# Fitting a nanobody to a Duganella lipocalin-like protein

A phenylalanine lay on a strand of the target, a lipocalin-like domain-containing protein from Duganella, offering a nonpolar surface in a site rich in acidic side chains. A nanobody was modelled against this site, and each candidate was made from the best design so far, called the reference. All structures and binding outcomes described here were computed rather than measured.

Target sequence: MRQLKLLLPWLLCATAGHASACAINEQDLLQSWSRSKGGDFEEFKLAREGGVRSFSSFLDHRLEMTGSWTFTKCLLHVANGSNAKLSVDYKVVSLDKGVLTLQDRDSGETSVYKRLR

Starting nanobody: QVKLEESGGGLVQAGGSLRLSCAASERTSSTYSMAWFRQAPGAEREFVAVIRWSSGRTYYADSVKGRFTISRDNAKVTVYLQMNNLKREDTAVYFCAVSRGRLFVSPESGSYYWGQGTQVTVSS

Predicted starting complex, target first:
Amino acid sequence: MRQLKLLLPWLLCATAGHASACAINEQDLLQSWSRSKGGDFEEFKLAREGGVRSFSSFLDHRLEMTGSWTFTKCLLHVANGSNAKLSVDYKVVSLDKGVLTLQDRDSGETSVYKRLR
Amino acid sequence: QVKLEESGGGLVQAGGSLRLSCAASERTSSTYSMAWFRQAPGAEREFVAVIRWSSGRTYYADSVKGRFTISRDNAKVTVYLQMNNLKREDTAVYFCAVSRGRLFVSPESGSYYWGQGTQVTVSS
């Protein structure tokens, strides 16, 4: 067994694995996000105060849901506040210049949100 | 905007089965949820079952788990509620509901479109 052969595969695996690391900072998610589609206006807010991560969403300015969220390794987990088993996982695909792209992990569908001001 | 039509209600004896249907008037976004709620006379409307349209992931109220099954037909934009081993406490008007939001549907959400309801009556 040669150490050189082991180092080559390990170096390739390390660089490939590191390239898939999440570059998105949780702090940058802490705002309101919106999307207009098909005549509907979708909005949600991610907040963190005193260590509590709260989620709220609206459809056409009416409250749709409140709950909690977590964010780990680009996975945004959203749980219903009345029943945590009612949950959805999103992959945060990108966040750049106030544009947030989410992929629903159940369906694979992507959606694009803009920072709400 | 979306119109919902429930059907399949009726009178059934305890221990019997019914299948409810809810047809949506048009296809909506691929990530909405459809749900069944029920309301007995003099009671508040309560959650029964929900299905996420895109994934088929389901959730049930504890009172119906193991007896009721929610399912869908993507081609018809239709959701079903198979109700087995019916009990007198299952007597209610059953409402189909659809959430317009794509992020998530809460049973307590105010963002549902509602059908008109279909009566289920479980005798004896």
């Amino acid at each position: 067994m040669r150490q050189l052969k082991l180092l080559l595969p390990w170096l390739l695996c390390a660089t490939a694995g590191h390239a898939s690391a999440c570059a998105i900072n949780e702090q940058d998610l802490l705002q309101s996000w919106s999307r207009s589609k098909g005549g509907d206006f979708e909005e949600f807010k991610l907040a963190r105060e005193g260590g509590v991560r709260s989620f709220s969403s609206f459809l056409d300015h009416r409250l749709e849901m409140t709950g909690s969220w977590t964010f780990t390794k680009c996975l945004l987990h959203v749980a219903n506040g009345s029943n945590a088993k009612l949950s959805v996982d999103y992959k945060v695909v990108s966040l750049d210049k106030g544009v947030l792209t989410l992929q629903d992990r159940d369906s694979g569908e992507t959606s694009v949100y803009k920072r709400l001001r | 905007q979306v119109k919902l039509e429930e059907s399949g209600g009726g009178l059934v004896q305890a221990g019997g089965s019914l299948r409810l249907s809810c047809a949506a008037s048009e296809r909506t976004s691929s990530t909405y949820s459809m749900a069944w709620f029920r309301q007995a006379p003099g009671a508040e409307r309560e959650f029964v079952a929900v299905i996420r349209w895109s994934s088929g992931r389901t959730y049930y109220a504890d009172s119906v788990k193991g007896r009721f099954t929610i399912s869908r037909d993507n081609a018809k934009v239709t959701v079903y509620l198979q109700m087995n081993n019916l009990k007198r406490e299952d007597t209610a008007v059953y409402f189909c509901a659809v959430s317009r939001g794509r992020l998530f549907v809460s049973p307590e959400s105010g963002s549902y479109y509602w059908g008109q309801g279909t009566q289920v009556t479980v005798s004896s």

Residues were numbered sequentially along each chain, not by an antibody convention.

## Candidate 1

Introduced into the starting design, S to R at position 55, L to I at position 103 and S to L at position 111 produced a predicted loss in binding. Binder S55 had rested against target D106, binder L103 against target F44, F55, Y90 and Y113, and binder S111 against target L59 and E64. The candidate could not be placed reliably, leaving the cause unclear, and was dropped.

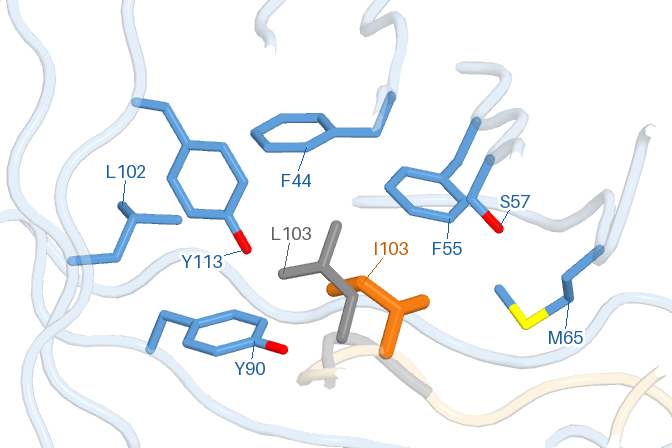
L to I at position 103 near target F44, F55, Y90 and Y113, with the old side chain gray, the new orange and target residues blue. Each close-up shows one of several predicted models, with close polar atoms joined by dashes; the text counts only contacts that most of the models share.

## Candidate 2

Assessed with S to R at position 55 alone, the binder was predicted to perform like the reference. This CDR2 arginine still lay against target D106 and added a hydrogen bond to its backbone. Losses elsewhere, including binder S30's bond to target E109, may have offset that addition. The reference stood.

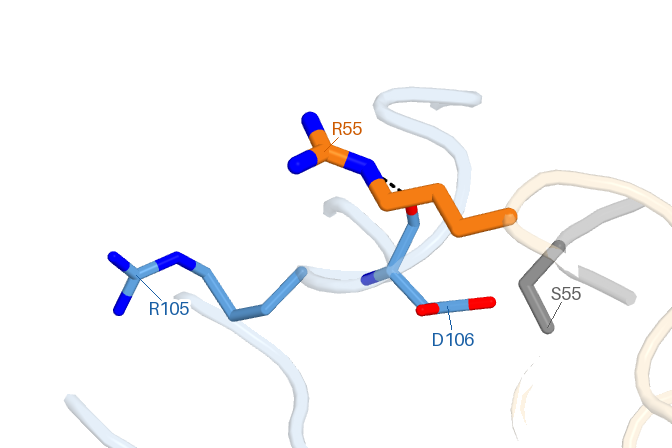
S to R at position 55, beside target R105 and D106.

## Candidate 3

The variant with R to H at position 52 was expected to bind more weakly than the reference. In CDR2, R52 had covered target V88 and formed a salt bridge with target D104. Histidine, shorter and mostly neutral, may have fitted poorly, but no dependable pose showed how. Arginine stayed.

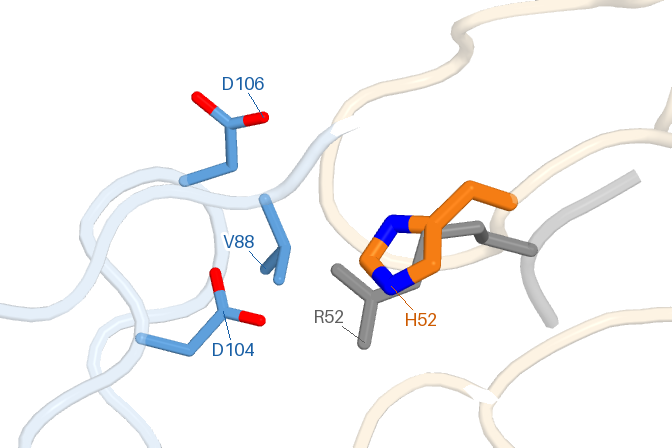
R to H at position 52, near target V88, D104 and D106.

## Candidate 4

Introduced together into CDR3, L to I at position 103, S to A at position 109 and S to R at position 111 lowered predicted binding. Alanine removed the hydroxyl that had bonded to target E64's backbone, while isoleucine branched differently where leucine had met the target's aromatic rings. With the pose uncertain, no single swap could be blamed, and none was kept.

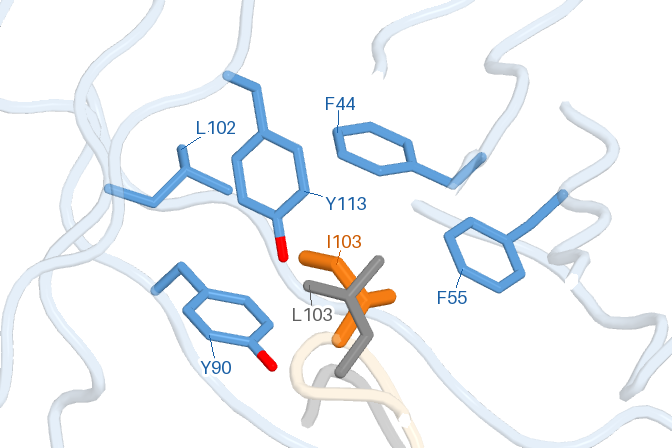
L to I at position 103, among target F44, F55, Y90 and Y113.

## Candidate 5

Assessed with S to D at position 106, the binder was predicted to outperform the reference. The CDR3 serine had contacted target M65 and hydrogen-bonded to target N80, whereas aspartate only grazed these and target S82. The contacts did not explain the gain. This candidate became the reference.

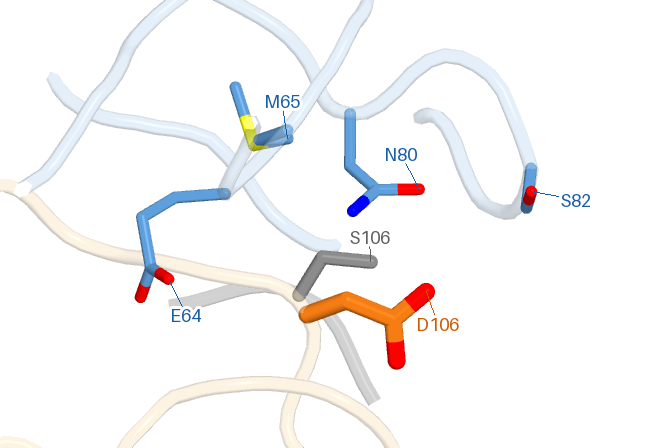
S to D at position 106, near target M65, N80 and S82.

## Candidate 6

The variant with L to S at position 103 was expected to show weaker binding than the reference. Leucine had lain against target F44, and a small polar serine presumably could not cover that ring. No convincing complex emerged, and leucine remained.

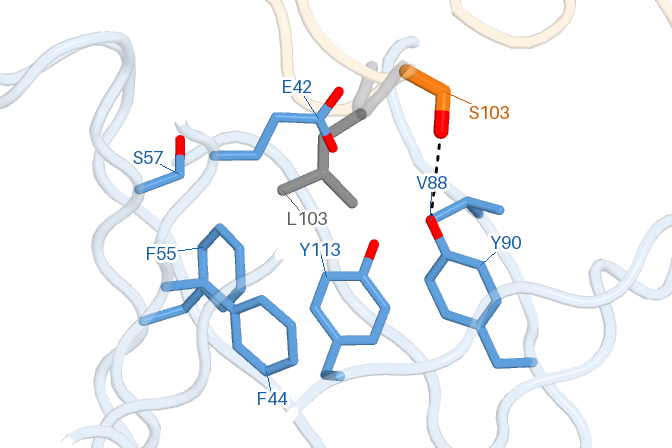
L to S at position 103, near target E42, F44 and F55.

## Candidate 7

Introduced into the reference, R to F at position 52 produced no net change in predicted binding. Phenylalanine gave up the contacts with target V88 and D104 and found no lasting replacement. The salt bridge therefore seemed dispensable, so its loss alone hardly explained the histidine result in the earlier background. The swap was not adopted.

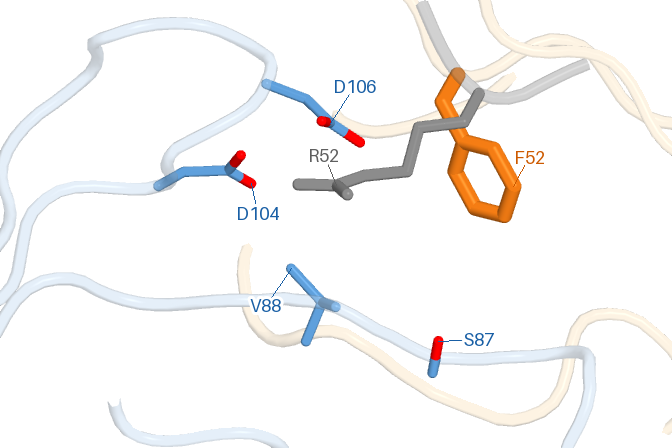
R to F at position 52, near target V88 and D104.

## Candidate 8

Assessed with S to N at position 55, S to W at position 111 and Y to F at position 113, the binder was predicted to fall far below the reference. Binder S111 had hydrogen-bonded to target E64, and binder Y113 had brushed target D40. Bulky tryptophan may have crowded the interface, but neither a reliable pose nor an isolated swap tested this. All three were discarded.

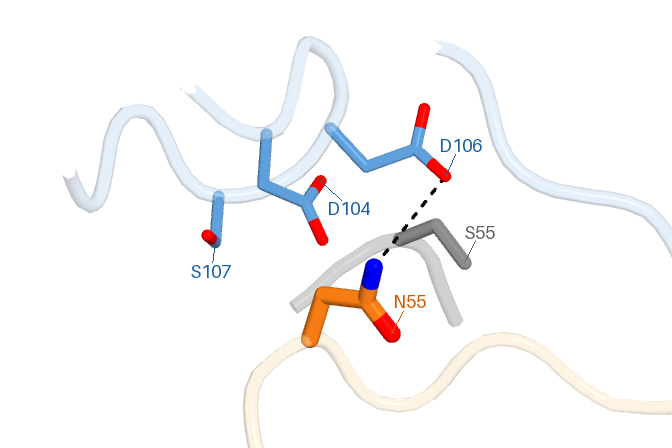
S to N at position 55, near target D104, D106 and S107.

## Candidate 9

The variant with E to G at position 108 was expected to bind less tightly than the reference. Neither residue held a steady target contact, and new packing elsewhere, such as binder L103 against target F55, did not explain the decline. Glycine perhaps loosened CDR3. Glutamate was retained.

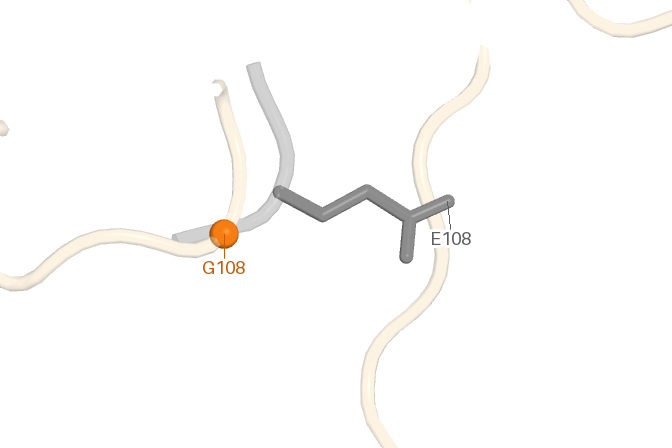
E to G at position 108, with no target residue close enough to draw.

## Candidate 10

Introduced into the reference, F to L at position 104 produced a large predicted gain in binding. The CDR3 phenylalanine had leaned on target L86, while leucine engaged target M65, L86 and S87, suggesting that a smaller, branched side chain nested better than a flat ring. In CDR1, S29 gained a hydrogen bond to target E109 and T31 met target D104. Binder R57 exchanged its salt bridge with target D106 for a hydrogen bond to target S87. The swap was carried forward.

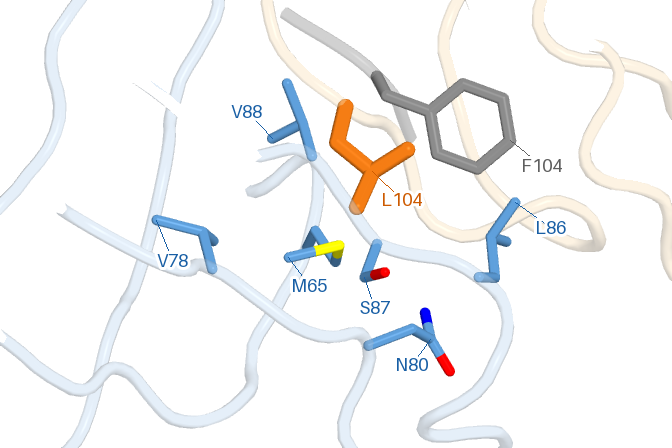
F to L at position 104, among target M65, L86, S87 and V88.

## Candidate 11

Assessed with S to L at position 54, R to K at position 102 and D to E at position 106, the binder was predicted to underperform the reference by a wide margin. Binder S54 had touched target S107, binder R102 had bonded to target E42, T110 and S111, and binder D106 had paired backbones with target E64. Charges were preserved, so altered shape or hydrogen bonding probably mattered, although the pose was unresolved. The reference held.

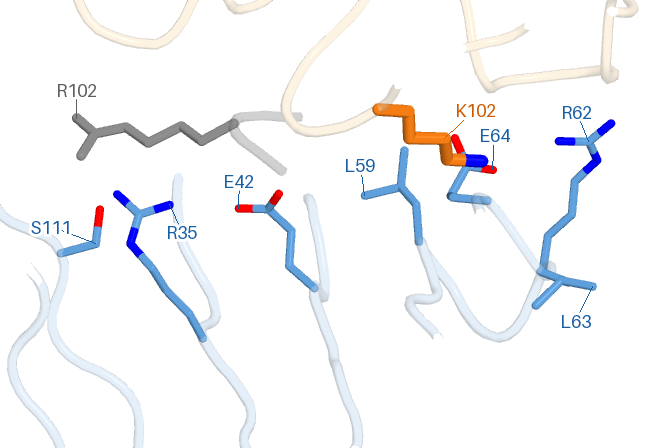
R to K at position 102, laid onto the earlier design's pose, near target R35, E42 and S111.

## Candidate 12

The variant with S to D at position 55 was expected to show far weaker binding than the reference. Where serine had sat against target D106, aspartate brought two negative charges together. Repulsion was a plausible cause, consistent with the earlier tolerance of arginine. Serine stayed.

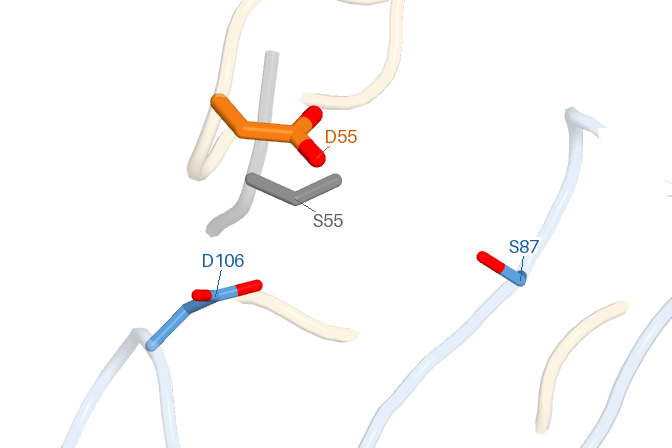
S to D at position 55, near target S87 and D106.

## Candidate 13

Introduced into the reference, S to G at position 29, R to Y at position 102 and V to I at position 105 raised predicted binding. Tyrosine lay against target K37, kept the backbone bond to target E42 and removed a positive charge beside target R35. Glycine lost serine's bond to target E109, and isoleucine, like valine, only skimmed the target. Reduced repulsion may have helped, but the swaps were not separated. All three entered the reference.

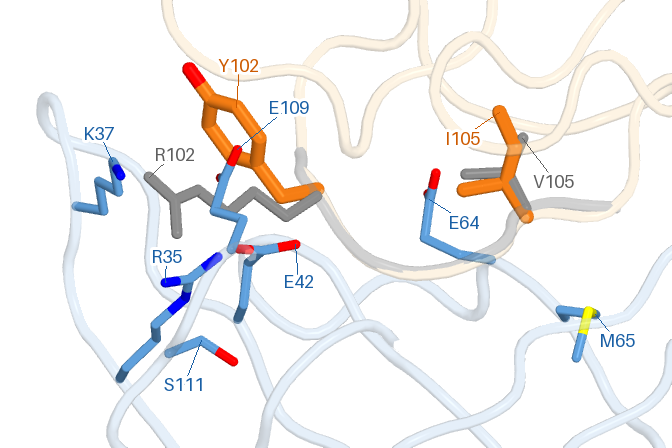
R to Y at position 102 and V to I at position 105, near target R35, K37, E42 and M65.

## Candidate 14

Assessed with G to T at position 110, the binder was predicted to perform far worse than the reference. The glycine had scarcely reached target E64, so its value perhaps lay in allowing a CDR3 conformation that threonine resisted. The candidate had no trustworthy pose and was set aside.

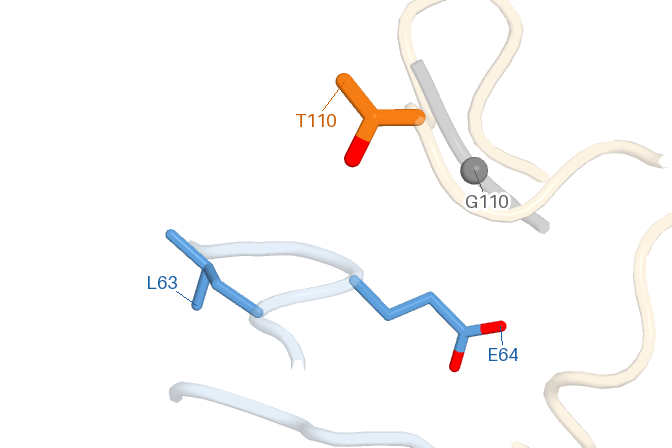
G to T at position 110, beside target L63 and E64.

## Candidate 15

The variant with R to L at position 52, Y to F at position 59 and R to N at position 100 was expected to bind much more weakly than the reference. Binder Y59 had contacted target N83 and L86, and binder R100 had formed salt bridges with target D40 and D60. Removing both arginines plausibly reduced attraction to the acidic site, but the pose and each swap's share remained uncertain. None was kept.

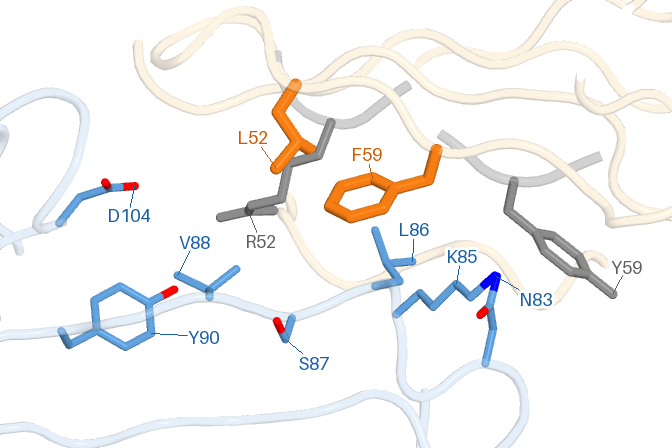
Y to F at position 59 and R to L at position 52, near target N83, L86, V88 and D104.

## Candidate 16

Introduced into the reference, D to A at position 106 produced a large predicted loss in binding. Aspartate had pressed against target M65 and shared a backbone hydrogen bond with target E64. Alanine could in principle keep that bond, so the aspartate side chain may have helped position the loop. No reliable complex was available to confirm this, and aspartate remained.

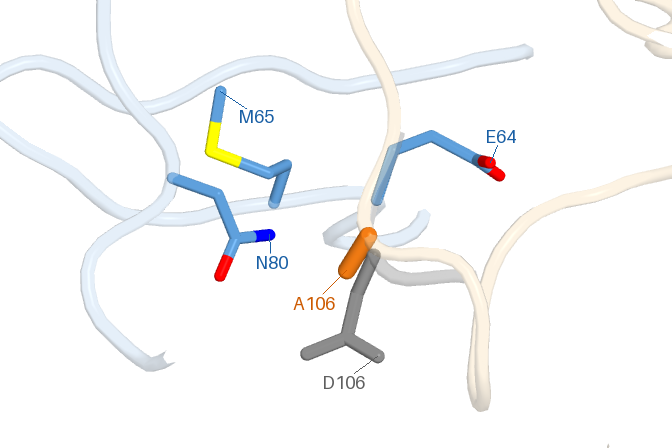
D to A at position 106, near target E64, M65 and N80.

## Candidate 17

Assessed with S to H at position 54, the binder was predicted to trail far behind the reference. Serine had made only glancing contacts, whereas histidine settled against target S107. Meanwhile, binder S30 lost its hydrogen bond to that residue and binder T31 its bond to target E109, suggesting that the ring displaced CDR1. The swap was rejected.

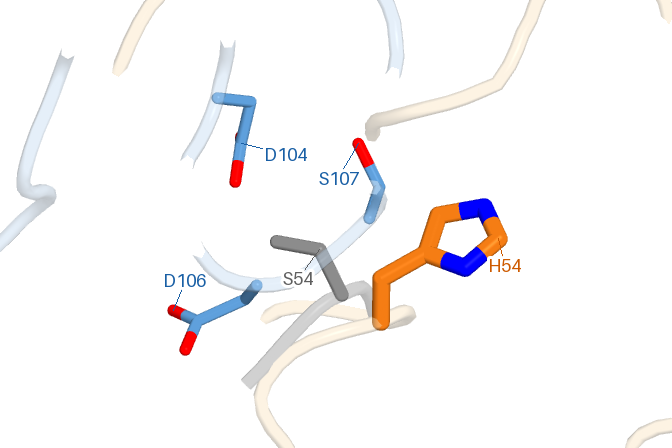
S to H at position 54, near target D104, D106 and S107.

## Candidate 18

The variant with G to N at position 101, Y to R at position 102 and I to V at position 105 was expected to show far weaker binding than the reference. Asparagine bonded to target F58's backbone, but binder L103 lost its backbone bond to target E42, and the restored arginine approached the positive target residues R35 and K37. Valine remained peripheral. Loop distortion and repulsion may both have contributed, and the reference stood.

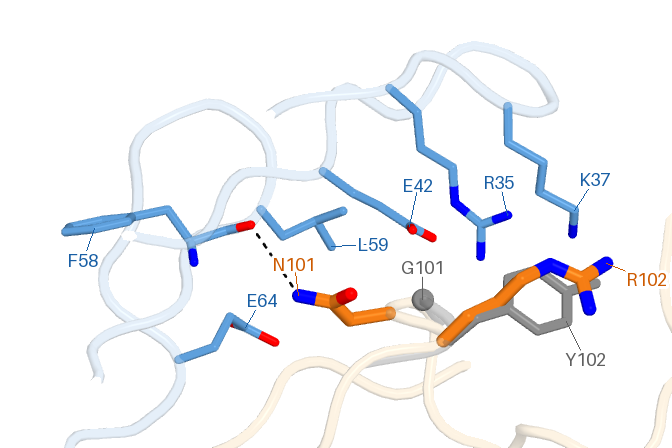
Y to R at position 102 and G to N at position 101, near target R35, K37, E42 and F58.

## The resulting design

Candidate 13 was the best overall, with far better predicted binding than the start and a confidently modelled interface. It carried S to G at position 29, R to Y at position 102, F to L at position 104, V to I at position 105 and S to D at position 106.

Final sequence: QVKLEESGGGLVQAGGSLRLSCAASERTGSTYSMAWFRQAPGAEREFVAVIRWSSGRTYYADSVKGRFTISRDNAKVTVYLQMNNLKREDTAVYFCAVSRGYLLIDPESGSYYWGQGTQVTVSS

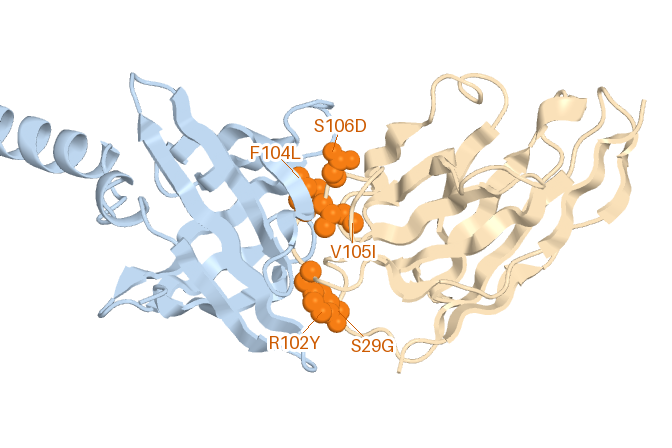
The final complex, with the target pale blue, the binder pale orange and side chains differing from the start as orange spheres.

## What the target wanted

The predictions favored an interface carried by CDR3, with leucine at binder position 103 against target F44 and another at 104 against target M65, L86 and V88. Backbone hydrogen bonds to target E42 and E64 flanked this pair, and aspartate was preferred to serine or alanine at binder position 106. Evidence from combined swaps, necessarily less certain, supported binder R100 beside target D40 and D60, a neutral tyrosine at 102 beside target K37, and a small hydrogen-bonding serine at 111.

Elsewhere on the binder, the predictions favored keeping E108, the flexible G110 and a small residue at 54, which apparently left CDR1 room to reach target S107 and E109. They disfavored histidine at 52 or 54, serine at 103, and an aspartate at 55 facing target D106.